Mutating an antibody Fv against threonylcarbamoyl-AMP synthase

The target is Thiomicrospira threonylcarbamoyl-AMP synthase, or possibly one domain of it: MLPNLFAYPTEAVYGLGCDPLDESAVLAILKLKQRPVEKGLILVAADMTALAKFADVFNPQWSDRLLQAWSDTQRAVTWVVPKTQVCPVWISGQHNSVAVRVSHHPLVKQLAQTMPDGVMVSTSANPASLEPARSAAEVKHYFGEQLYCVAGELGGLAQPSEIWDAMSLSRLR

The starting binder is an antibody Fv: VH: EVQLQQSGPELVQPGASVKISCKTSGYPFTELIIHWVKQSHGKSLEWIGGISGYSGSASYKQSFKDKATLTVDKSSSTAYMELNSLTSEDSAVYYCATNHLKYWGQGTLVTVSA VL: DILLTQSPAILSVSPGERVSFSCRASQSIRKDLHWFQQRINGSPRLLIEYASRLVSGIPSRFSGSGSGTDFTLTINSVESEDIADYYCQQDYDDKPTFGSGTKLEIK

Folding the sequences together gives this model.
């Protein structure tokens, strides 16, 4: 049985993940990172349809732009999008929006698709203000040997995802 | 309630090193990130870096990477910052603070005099 | 690094007056802006987190507002105990930076 929270390789760095509707798992991730719930978390999925449960991704004002960005396998792009009523406050933090991303990394897709709604929490595997982990050994150094770390390789991107606001089209990172 | 107690003031000569301590109580040390902040002449506050109480892993502002070394001793719930190769520009008050800069130590005055 | 510009450098007001402190960021930091008070010979004290959230134990005469690049700290009715330096601080990119501060003086 897969643990309720785990570390895994992504396109650039290791992440921490869980089912976004599992409040206790999300809060445990926030505690490991020493991250305030107010900052919010990223949701990742294998496709745009899965994200629609939590975020208004099919809005005509931005849906084509989101799809175009997520079709580019040379970029990892996160969009901040108005949230749905289903998106919990422990994901959106102090915002009326949620950060969402479609991933083409094979392992990330597979893990997201094992979640009940096809959507997985994604946040860098590091305590706040420290550098993101780039190996399983670094993950275990940060968080201890008992944290389950999914086997796999990084996807070869040098930097974590860009972050954009879908409504204002401004770059946030 | 987290309390941070710093070591006392230091008067040192140029070129020397100094090691400042920050002892924590009232919260599990292994769940803390200890940050260090410099307040130099006047009112400037400048983040130096942070260190995990659990792993001892540290991160530094680029300008301090060759100046400061952060360490922890879990058995005494104490974080340390060592400043090397001191110059007059290093004269300042140095603070330790917890996660999100919520709780602060009382500050340690370091004076570098020729 | 994200630069925070505070203005003015000094505010001089009478007791009971309303006063506002300005902080501008060099790029959007959404609401990841925090306000600190530092009395003479004291350590910084967190007043407001995430632009507008009053920290438990801080008097209700303090409030904060803003998002993006422009932020304001307000004291509705200044008291003598409010004599201090005030700093804004951001951690949007997990690399904390501070403004240069505004000194509040009471006439």
């Amino acid at each position: 049985m897969l643990p309720n929270l785990f570390a895994y390789p992504t396109e650039a760095v290791y992440g921490l993940g869980c089912d976004p509707l599992d409040e206790s798992a999300v809060l445990a991730i926030l505690k490991l990172k020493q991250r305030p719930v107010e900052k919010g978390l990223i949701l990742v999925a294998a496709d745009m349809t899965a994200l629609a449960k939590f975020a208004d991704v099919f809005n005509p004002q931005w849906s084509d732009r989101l799809l175009q960005a997520w079709s580019d396998t040379q970029r990892a792009v996160t969009w901040v999008v108005p949230k749905t009523q289903v998106c919990p406050v422990w994901i959106s933090g102090q915002h009326n929006s949620v950060a969402v991303r479609v991933s083409h990394h094979p392992l990330v897709k597979q893990l997201a698709q094992t979640m009940p709604d096809g959507v997985m929490v994604s946040t860098s595997a590091n305590p706040a203000s420290l550098e993101p982990a780039r190996s399983a050994a670094e993950v275990k150094h940060y968080f201890g040997e008992q944290l389950y770390c999914v086997a796999g390789e990084l996807g070869g991107l040098a930097q974590p995802s860009e972050i954009w606001d879908a409504m204002s089209l401004s770059r946030l990172r | 309630e987290v309390q941070l107690q710093q070591s006392g003031p230091e008067l040192v000569q140029p070129g020397a090193s100094v090691k400042i301590s920050c002892k924590t109580s009232g919260y599990p040390f292994t769940e803390l990130i200890i940050h260090w902040v410099k307040q130099s002449h006047g009112k400037s506050l400048e983040w130096i870096g942070g260190i995990s109480g659990y792993s001892g892993s540290a991160s530094y502002k680029q300008s301090f990477k060759d100046k400061a070394t952060l360490t922890v001793d879990k058995s005494s719930s104490t974080a340390y910052m060592e400043l090397n190769s001191l110059t007059s520009e290093d004269s300042a008050v140095y603070y330790c603070a917890t996660n999100h800069l919520k709780y602060w130590g009382q500050g340690t005055l370091v004076t570098v005099s020729a | 690094d994200i630069l925070l510009t505070q203005s003015p450098a000094i505010l001089s007001v009478s007791p009971g007056e309303r006063v506002s402190f300005s902080c501008r960021a060099s790029q959007s930091i959404r609401k990841d802006l925090h306000w600190f008070q530092q009395r003479i010979n004291g350590s910084p004290r967190l007043l407001i987190e995430y632009a507008s959230r009053l920290v438990s134990g801080i008097p209700s005469r303090f409030s904060g507002s803003g998002s993006g690049t422009d932020f304001t700290l307000t004291i509705n009715s200044v008291e003598s105990e409010d004599i201090a330096d005030y700093y804004c601080q951001q951690d949007y990119d997990d690399k904390p930076t501070f403004g240069s501060g505004t000194k509040l003086e009471i006439k």

Binder residues carry a VH or VL prefix, and all others belong to the target. Numbering runs sequentially along each chain rather than following an antibody scheme. Every structure and outcome here is computed, and no affinity has been measured.

At the start, VH reaches Lys31, the loop residues Gln34, Pro36, Ser129 and Leu130, and the helix end from His141 to Gly144. VL meets the charged pair Glu38 and Lys39, along with Gln94, His95, Ser97 and Leu172. Each mutant is made from the incumbent, the best design so far, and compared with it.

Does VL Arg30→Ser disrupt association with the target? Yes, association is predicted to be severely disrupted. In CDR-L1, the arginine hydrogen-bonds to His95 and Ser97 and rests against His95. The mutant has no reliable modelled pose, so its contacts cannot be read, but serine is probably too short to reach those partners. The starting design remains the incumbent.

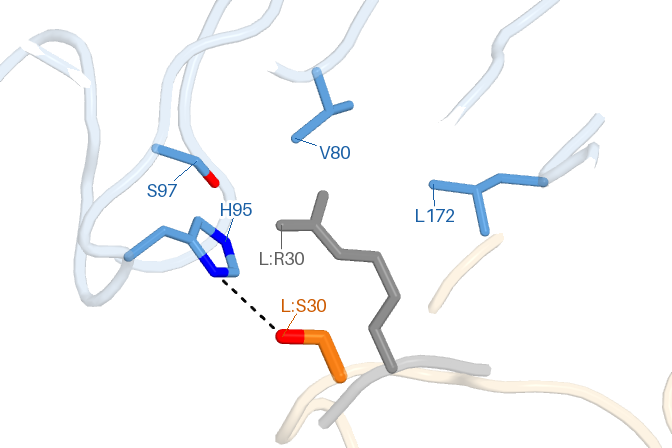
VL Arg30→Ser near His95 and Ser97, with the old side chain in gray, the new one in orange and target residues in blue. The close-ups each come from a single predicted structure, whose polar contacts are dashed; the description keeps to bonds found in a majority of the models.

Is VL Lys31→Tyr affinity-enhancing, affinity-reducing or affinity-neutral? Affinity-reducing, by prediction. This CDR-L1 lysine lies against Gln94, whereas tyrosine lies against His95. A flexible, charged chain may suit this polar loop better than a rigid ring, and the mutation is dropped.

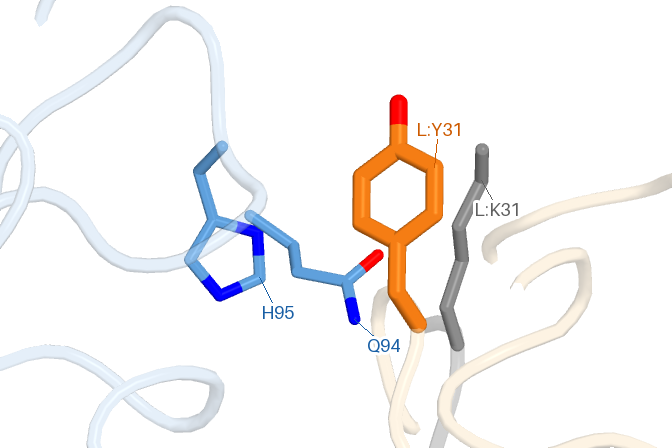
VL Lys31→Tyr beside Gln94 and His95.

Does VL Tyr92→Phe improve or worsen binding? It is predicted to improve it. The CDR-L3 tyrosine packs against Leu172 and hydrogen-bonds to its backbone, while phenylalanine keeps only the packing. The ring seems to be what matters beside this leucine, and the hydroxyl's bond may not repay the cost of shedding water. This mutant becomes the incumbent.

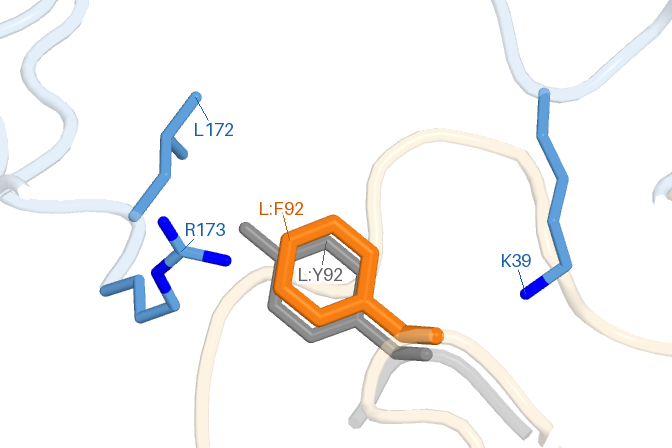
VL Tyr92→Phe with Lys39, Leu172 and Arg173.

Is association disrupted by VL Arg30→Phe? Yes, the models predict a large loss. In the incumbent, arginine touches His95 and Leu172 and hydrogen-bonds to His95 and Ser97. Phenylalanine keeps the packing and adds Val80, but cannot form those bonds. Elsewhere, gains such as a bond from VL Gln27 to the Leu172 backbone come with losses at Gln34, Pro127 and Ala128. Bulk apparently cannot replace arginine's polar tip, and the incumbent stays.

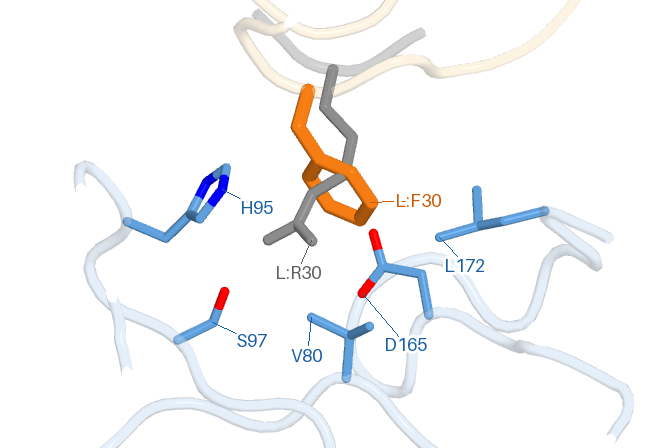
VL Arg30→Phe among Val80, His95, Ser97 and Leu172.

How would you categorise VH Ser55→Pro: enhancing, reducing or neutral? Strongly affinity-reducing, as computed. This CDR-H2 serine only brushes His141 and Tyr142, so its contacts do little to explain the result, and the mutant cannot be placed with confidence. Proline restricts the backbone and lacks an amide hydrogen, so it may distort the loop. Serine is kept.

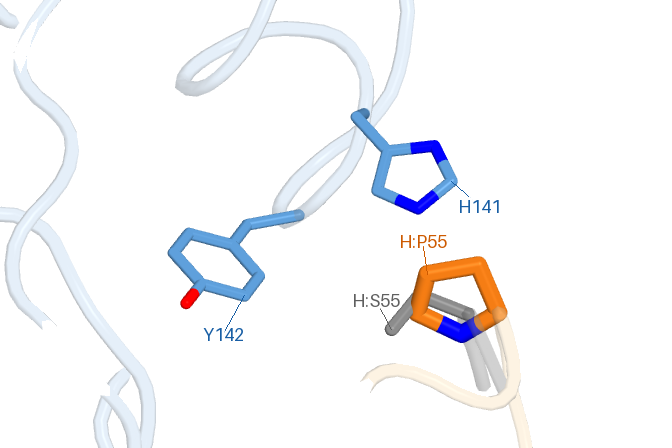
VH Ser55→Pro next to His141 and Tyr142.

Can you tell whether VH Tyr54→Lys improves or worsens binding? It is expected to worsen it. The CDR-H2 tyrosine sits against Tyr142 and Phe143, which lysine hardly reaches. VH Asn99 also loses its packing on Gln34, although VL gains contacts with Lys39 and Leu172. A charged group may be a poor match for this aromatic patch, and the mutation is discarded.

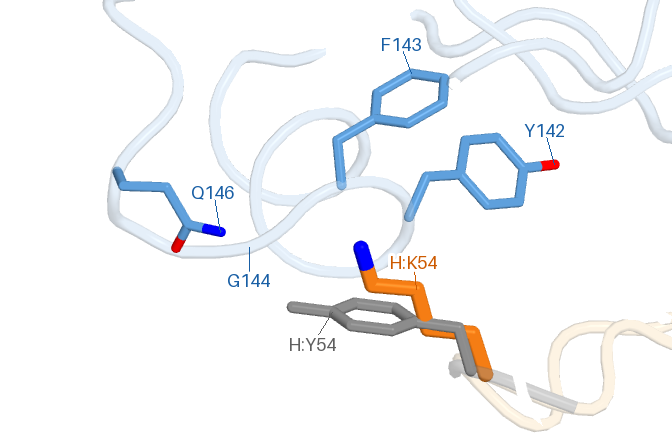
VH Tyr54→Lys with Tyr142, Phe143, Gly144 and Gln146.

Does VL Arg30→Gly disrupt association? Yes, and the predicted disruption is severe. Glycine has no side chain to bond with His95 and Ser97 or to lean on Leu172, and no dependable pose emerges. As with serine, lost reach is a likely cause, perhaps compounded by a looser loop. The incumbent is unchanged.

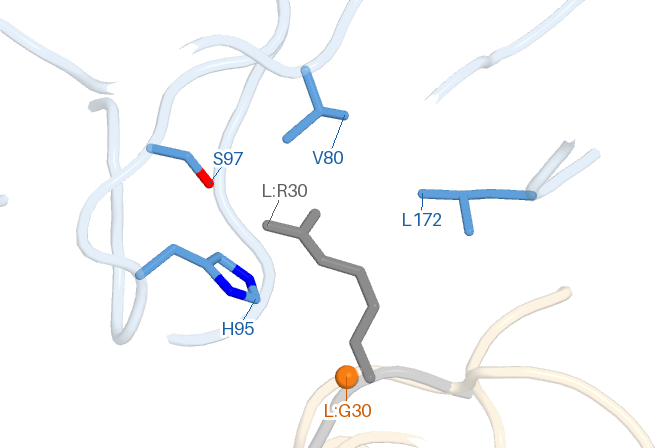
VL Arg30→Gly near Val80, His95, Ser97 and Leu172.

Is VH Gly50→Val enhancing, reducing or neutral for affinity? Strongly affinity-enhancing, according to the prediction. Glycine at this CDR-H2 position scarcely meets Leu130, whereas valine packs against both Ser129 and Leu130. VL Asp94 also settles against Ser129, and VH Ser55 against His141. VH Ser59 loses its bond to the Ser129 backbone, and some packing on Pro127 and Gln34 goes too. Filling a gap with a small hydrophobic group plausibly outweighs those losses. This mutant, which retains VL Phe92, is the new incumbent.

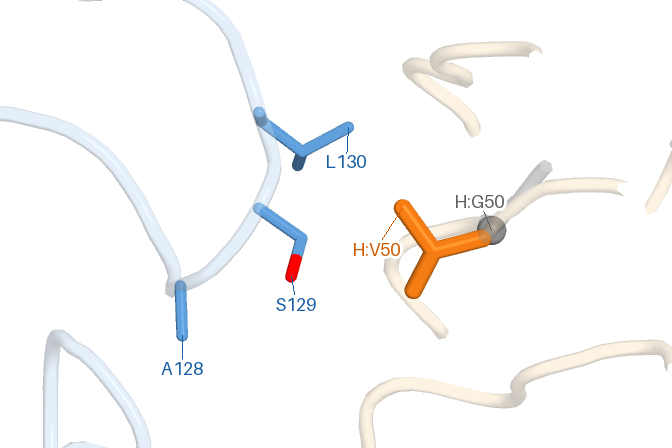
VH Gly50→Val beside Ala128, Ser129 and Leu130.

Does VL Asp94→Tyr improve or worsen binding? It is predicted to worsen it greatly. The CDR-L3 aspartate forms a salt bridge with Lys39, touches Ser129 and makes a backbone hydrogen bond with it. The mutant yields no trustworthy pose. Tyrosine removes the charge that complements Lys39 and adds considerable bulk, and either could be responsible. Aspartate stays.

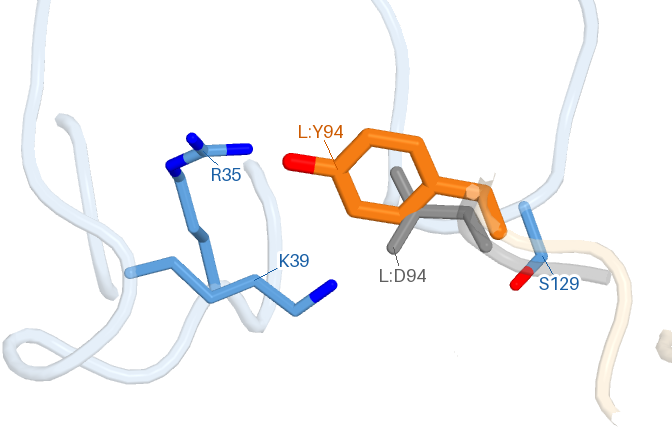
VL Asp94→Tyr laid onto the earlier design's pose, with Arg35, Lys39 and Ser129.

Does VH Tyr54→Leu disrupt association? No, predicted association is essentially unaffected. Tyrosine covers Tyr142, Phe143 and Gly144, while leucine only grazes Tyr142. Both leucine and lysine give up packing, yet only lysine fares worse, which suggests that its charge matters more than the missing ring. With no gain, the incumbent keeps tyrosine.

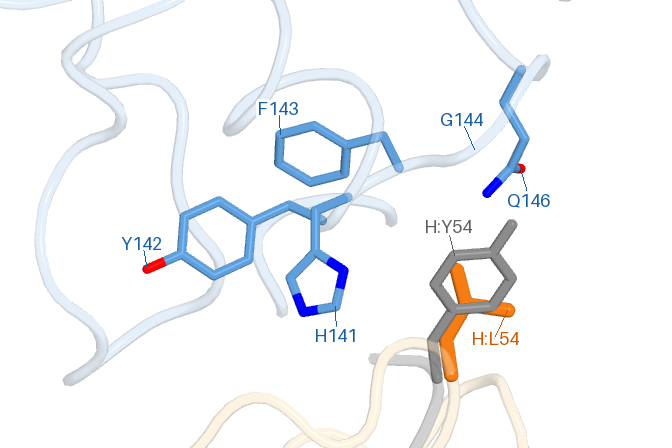
VH Tyr54→Leu alongside His141, Tyr142, Phe143 and Gly144.

Which category fits VL Arg30→Asn: enhancing, reducing or neutral? Affinity-reducing in the models. Arginine's bonds to His95 and Ser97 and its packing on Leu172 disappear, leaving asparagine in faint contact with His95. Nearby, VL Asp32 loses its salt bridge with Lys39. Taken with serine, glycine and phenylalanine, this suggests that the position needs length and hydrogen-bond donors together. Arginine is retained.

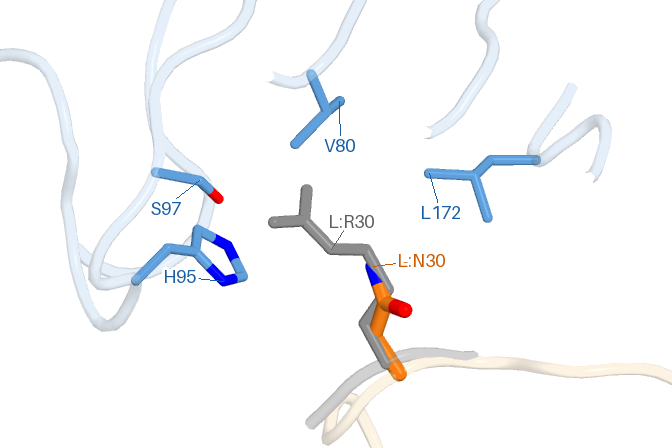
VL Arg30→Asn with Val80, His95, Ser97 and Leu172.

Does VH Tyr27→His improve or worsen binding? Neither; the prediction looks neutral. This CDR-H1 tyrosine only skims the target's Lys31, and histidine makes no lasting contact, though VH Ile33 regains packing on Pro127. The position seems too peripheral for this swap to matter, and the incumbent stands.

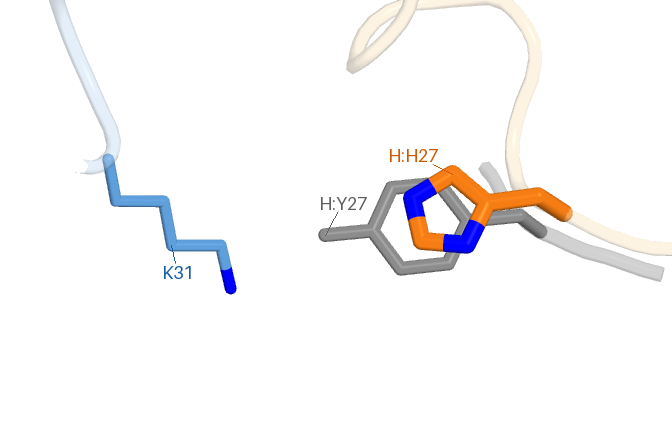
VH Tyr27→His near the target's Lys31.

Is association disrupted by VL Arg53→Lys? No, it is modelled as about the same. The CDR-L2 arginine packs against Glu38 and forms a salt bridge with it. Lysine loses the packing but keeps the bridge, so a positive charge appears to be enough. The mutation is not carried forward.

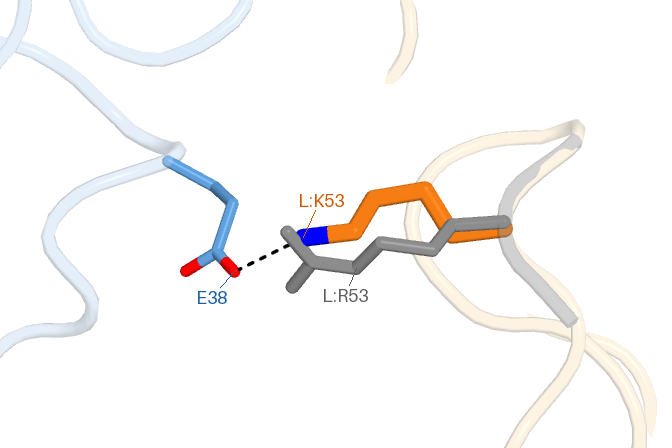
VL Arg53→Lys opposite Glu38.

Would you class VH Glu31→Asp as enhancing, reducing or neutral? Affinity-enhancing, as predicted. The CDR-H1 glutamate forms a salt bridge with the target's Lys31 and a backbone hydrogen bond with Gln34. Aspartate keeps the charge but, being one methylene shorter, only just reaches either residue. The contacts do not explain the improvement. This mutant takes over as the incumbent.

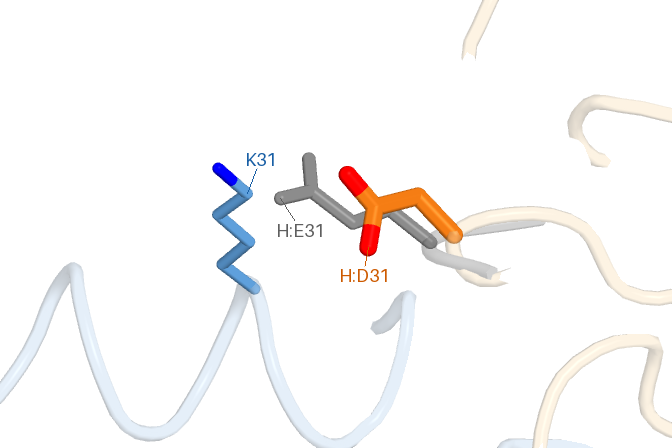
VH Glu31→Asp beside the target's Lys31.

With VH Asp31 in place, does VL Arg53→Lys improve or worsen binding? Neither; it is again computed to be neutral. Lysine preserves the salt bridge with Glu38 and gives up arginine's packing there. This time VL Glu49 also comes close to Glu38, a meeting of like charges with no evident net cost. The incumbent keeps arginine.

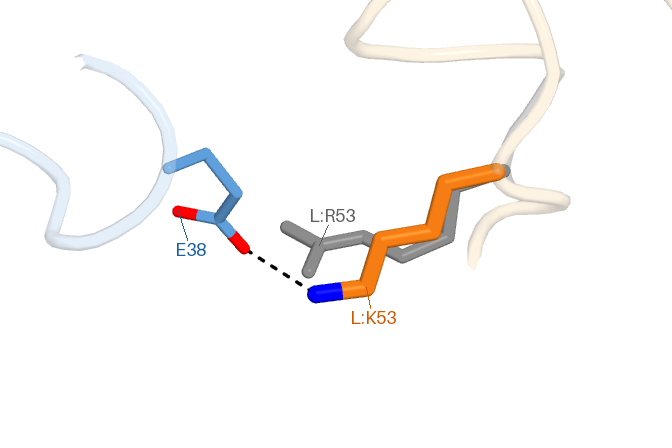
VL Arg53→Lys with Glu38.

Does VH Ser57→Gly disrupt association? Yes, association is predicted to weaken. The CDR-H2 serine hydrogen-bonds to His141 and rests on Tyr142, whereas glycine makes only glancing contact with Leu130 and His141. Losing the hydroxyl probably removes a useful hold on the helix, and the loop may become more flexible too. Serine is kept.

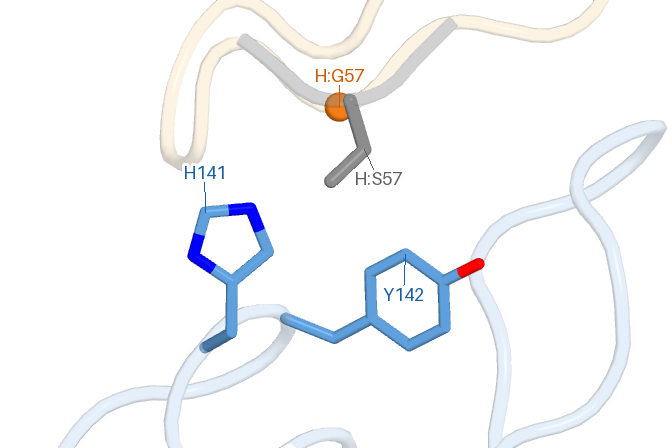
VH Ser57→Gly next to His141 and Tyr142.

The best design overall combines VL Tyr92→Phe, VH Gly50→Val and VH Glu31→Asp. Its modelled interface is confident, and it is predicted to bind far better than the starting design.

Its sequence is: VH: EVQLQQSGPELVQPGASVKISCKTSGYPFTDLIIHWVKQSHGKSLEWIGVISGYSGSASYKQSFKDKATLTVDKSSSTAYMELNSLTSEDSAVYYCATNHLKYWGQGTLVTVSA VL: DILLTQSPAILSVSPGERVSFSCRASQSIRKDLHWFQQRINGSPRLLIEYASRLVSGIPSRFSGSGSGTDFTLTINSVESEDIADYYCQQDFDDKPTFGSGTKLEIK

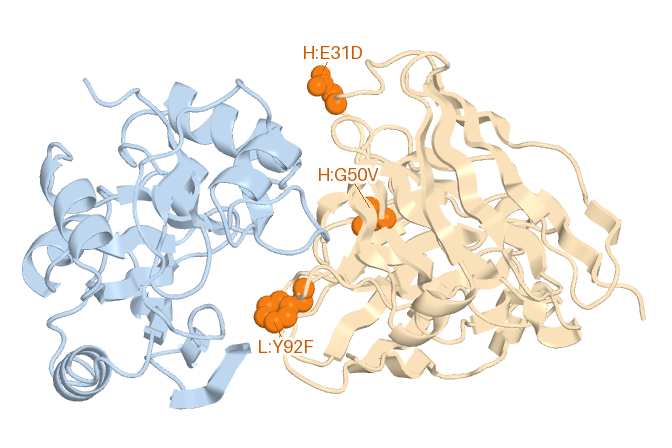
The whole final complex, with the target in pale blue, the binder in pale orange and the side chains that differ from the start as orange spheres.

On this target, the predictions favor polar anchors combined with close hydrophobic packing. In VL, they favor the long, hydrogen-bonding Arg30 at His95 and Ser97, Lys31 against Gln94, and Phe92 against Leu172. The target's Lys39 is met by VL Asp32, Asp91 and Asp94, although only the last was tested. Opposite Glu38, either arginine or lysine serves at VL position 53.

In VH, they favor the compact, hydrophobic Val50 against Ser129 and Leu130, the hydroxyl of Ser57 at His141, and an uncharged tyrosine or leucine at position 54. Aspartate is preferred to glutamate at VH position 31, for reasons the contacts leave open. VH Ile33 and His100 hold the Gln34 loop but were never varied.

The predictions argue against short or purely hydrophobic replacements for VL Arg30, tyrosine in place of VL Lys31 or VL Asp94, and, in CDR-H2, lysine at position 54, proline at 55 or glycine at 57.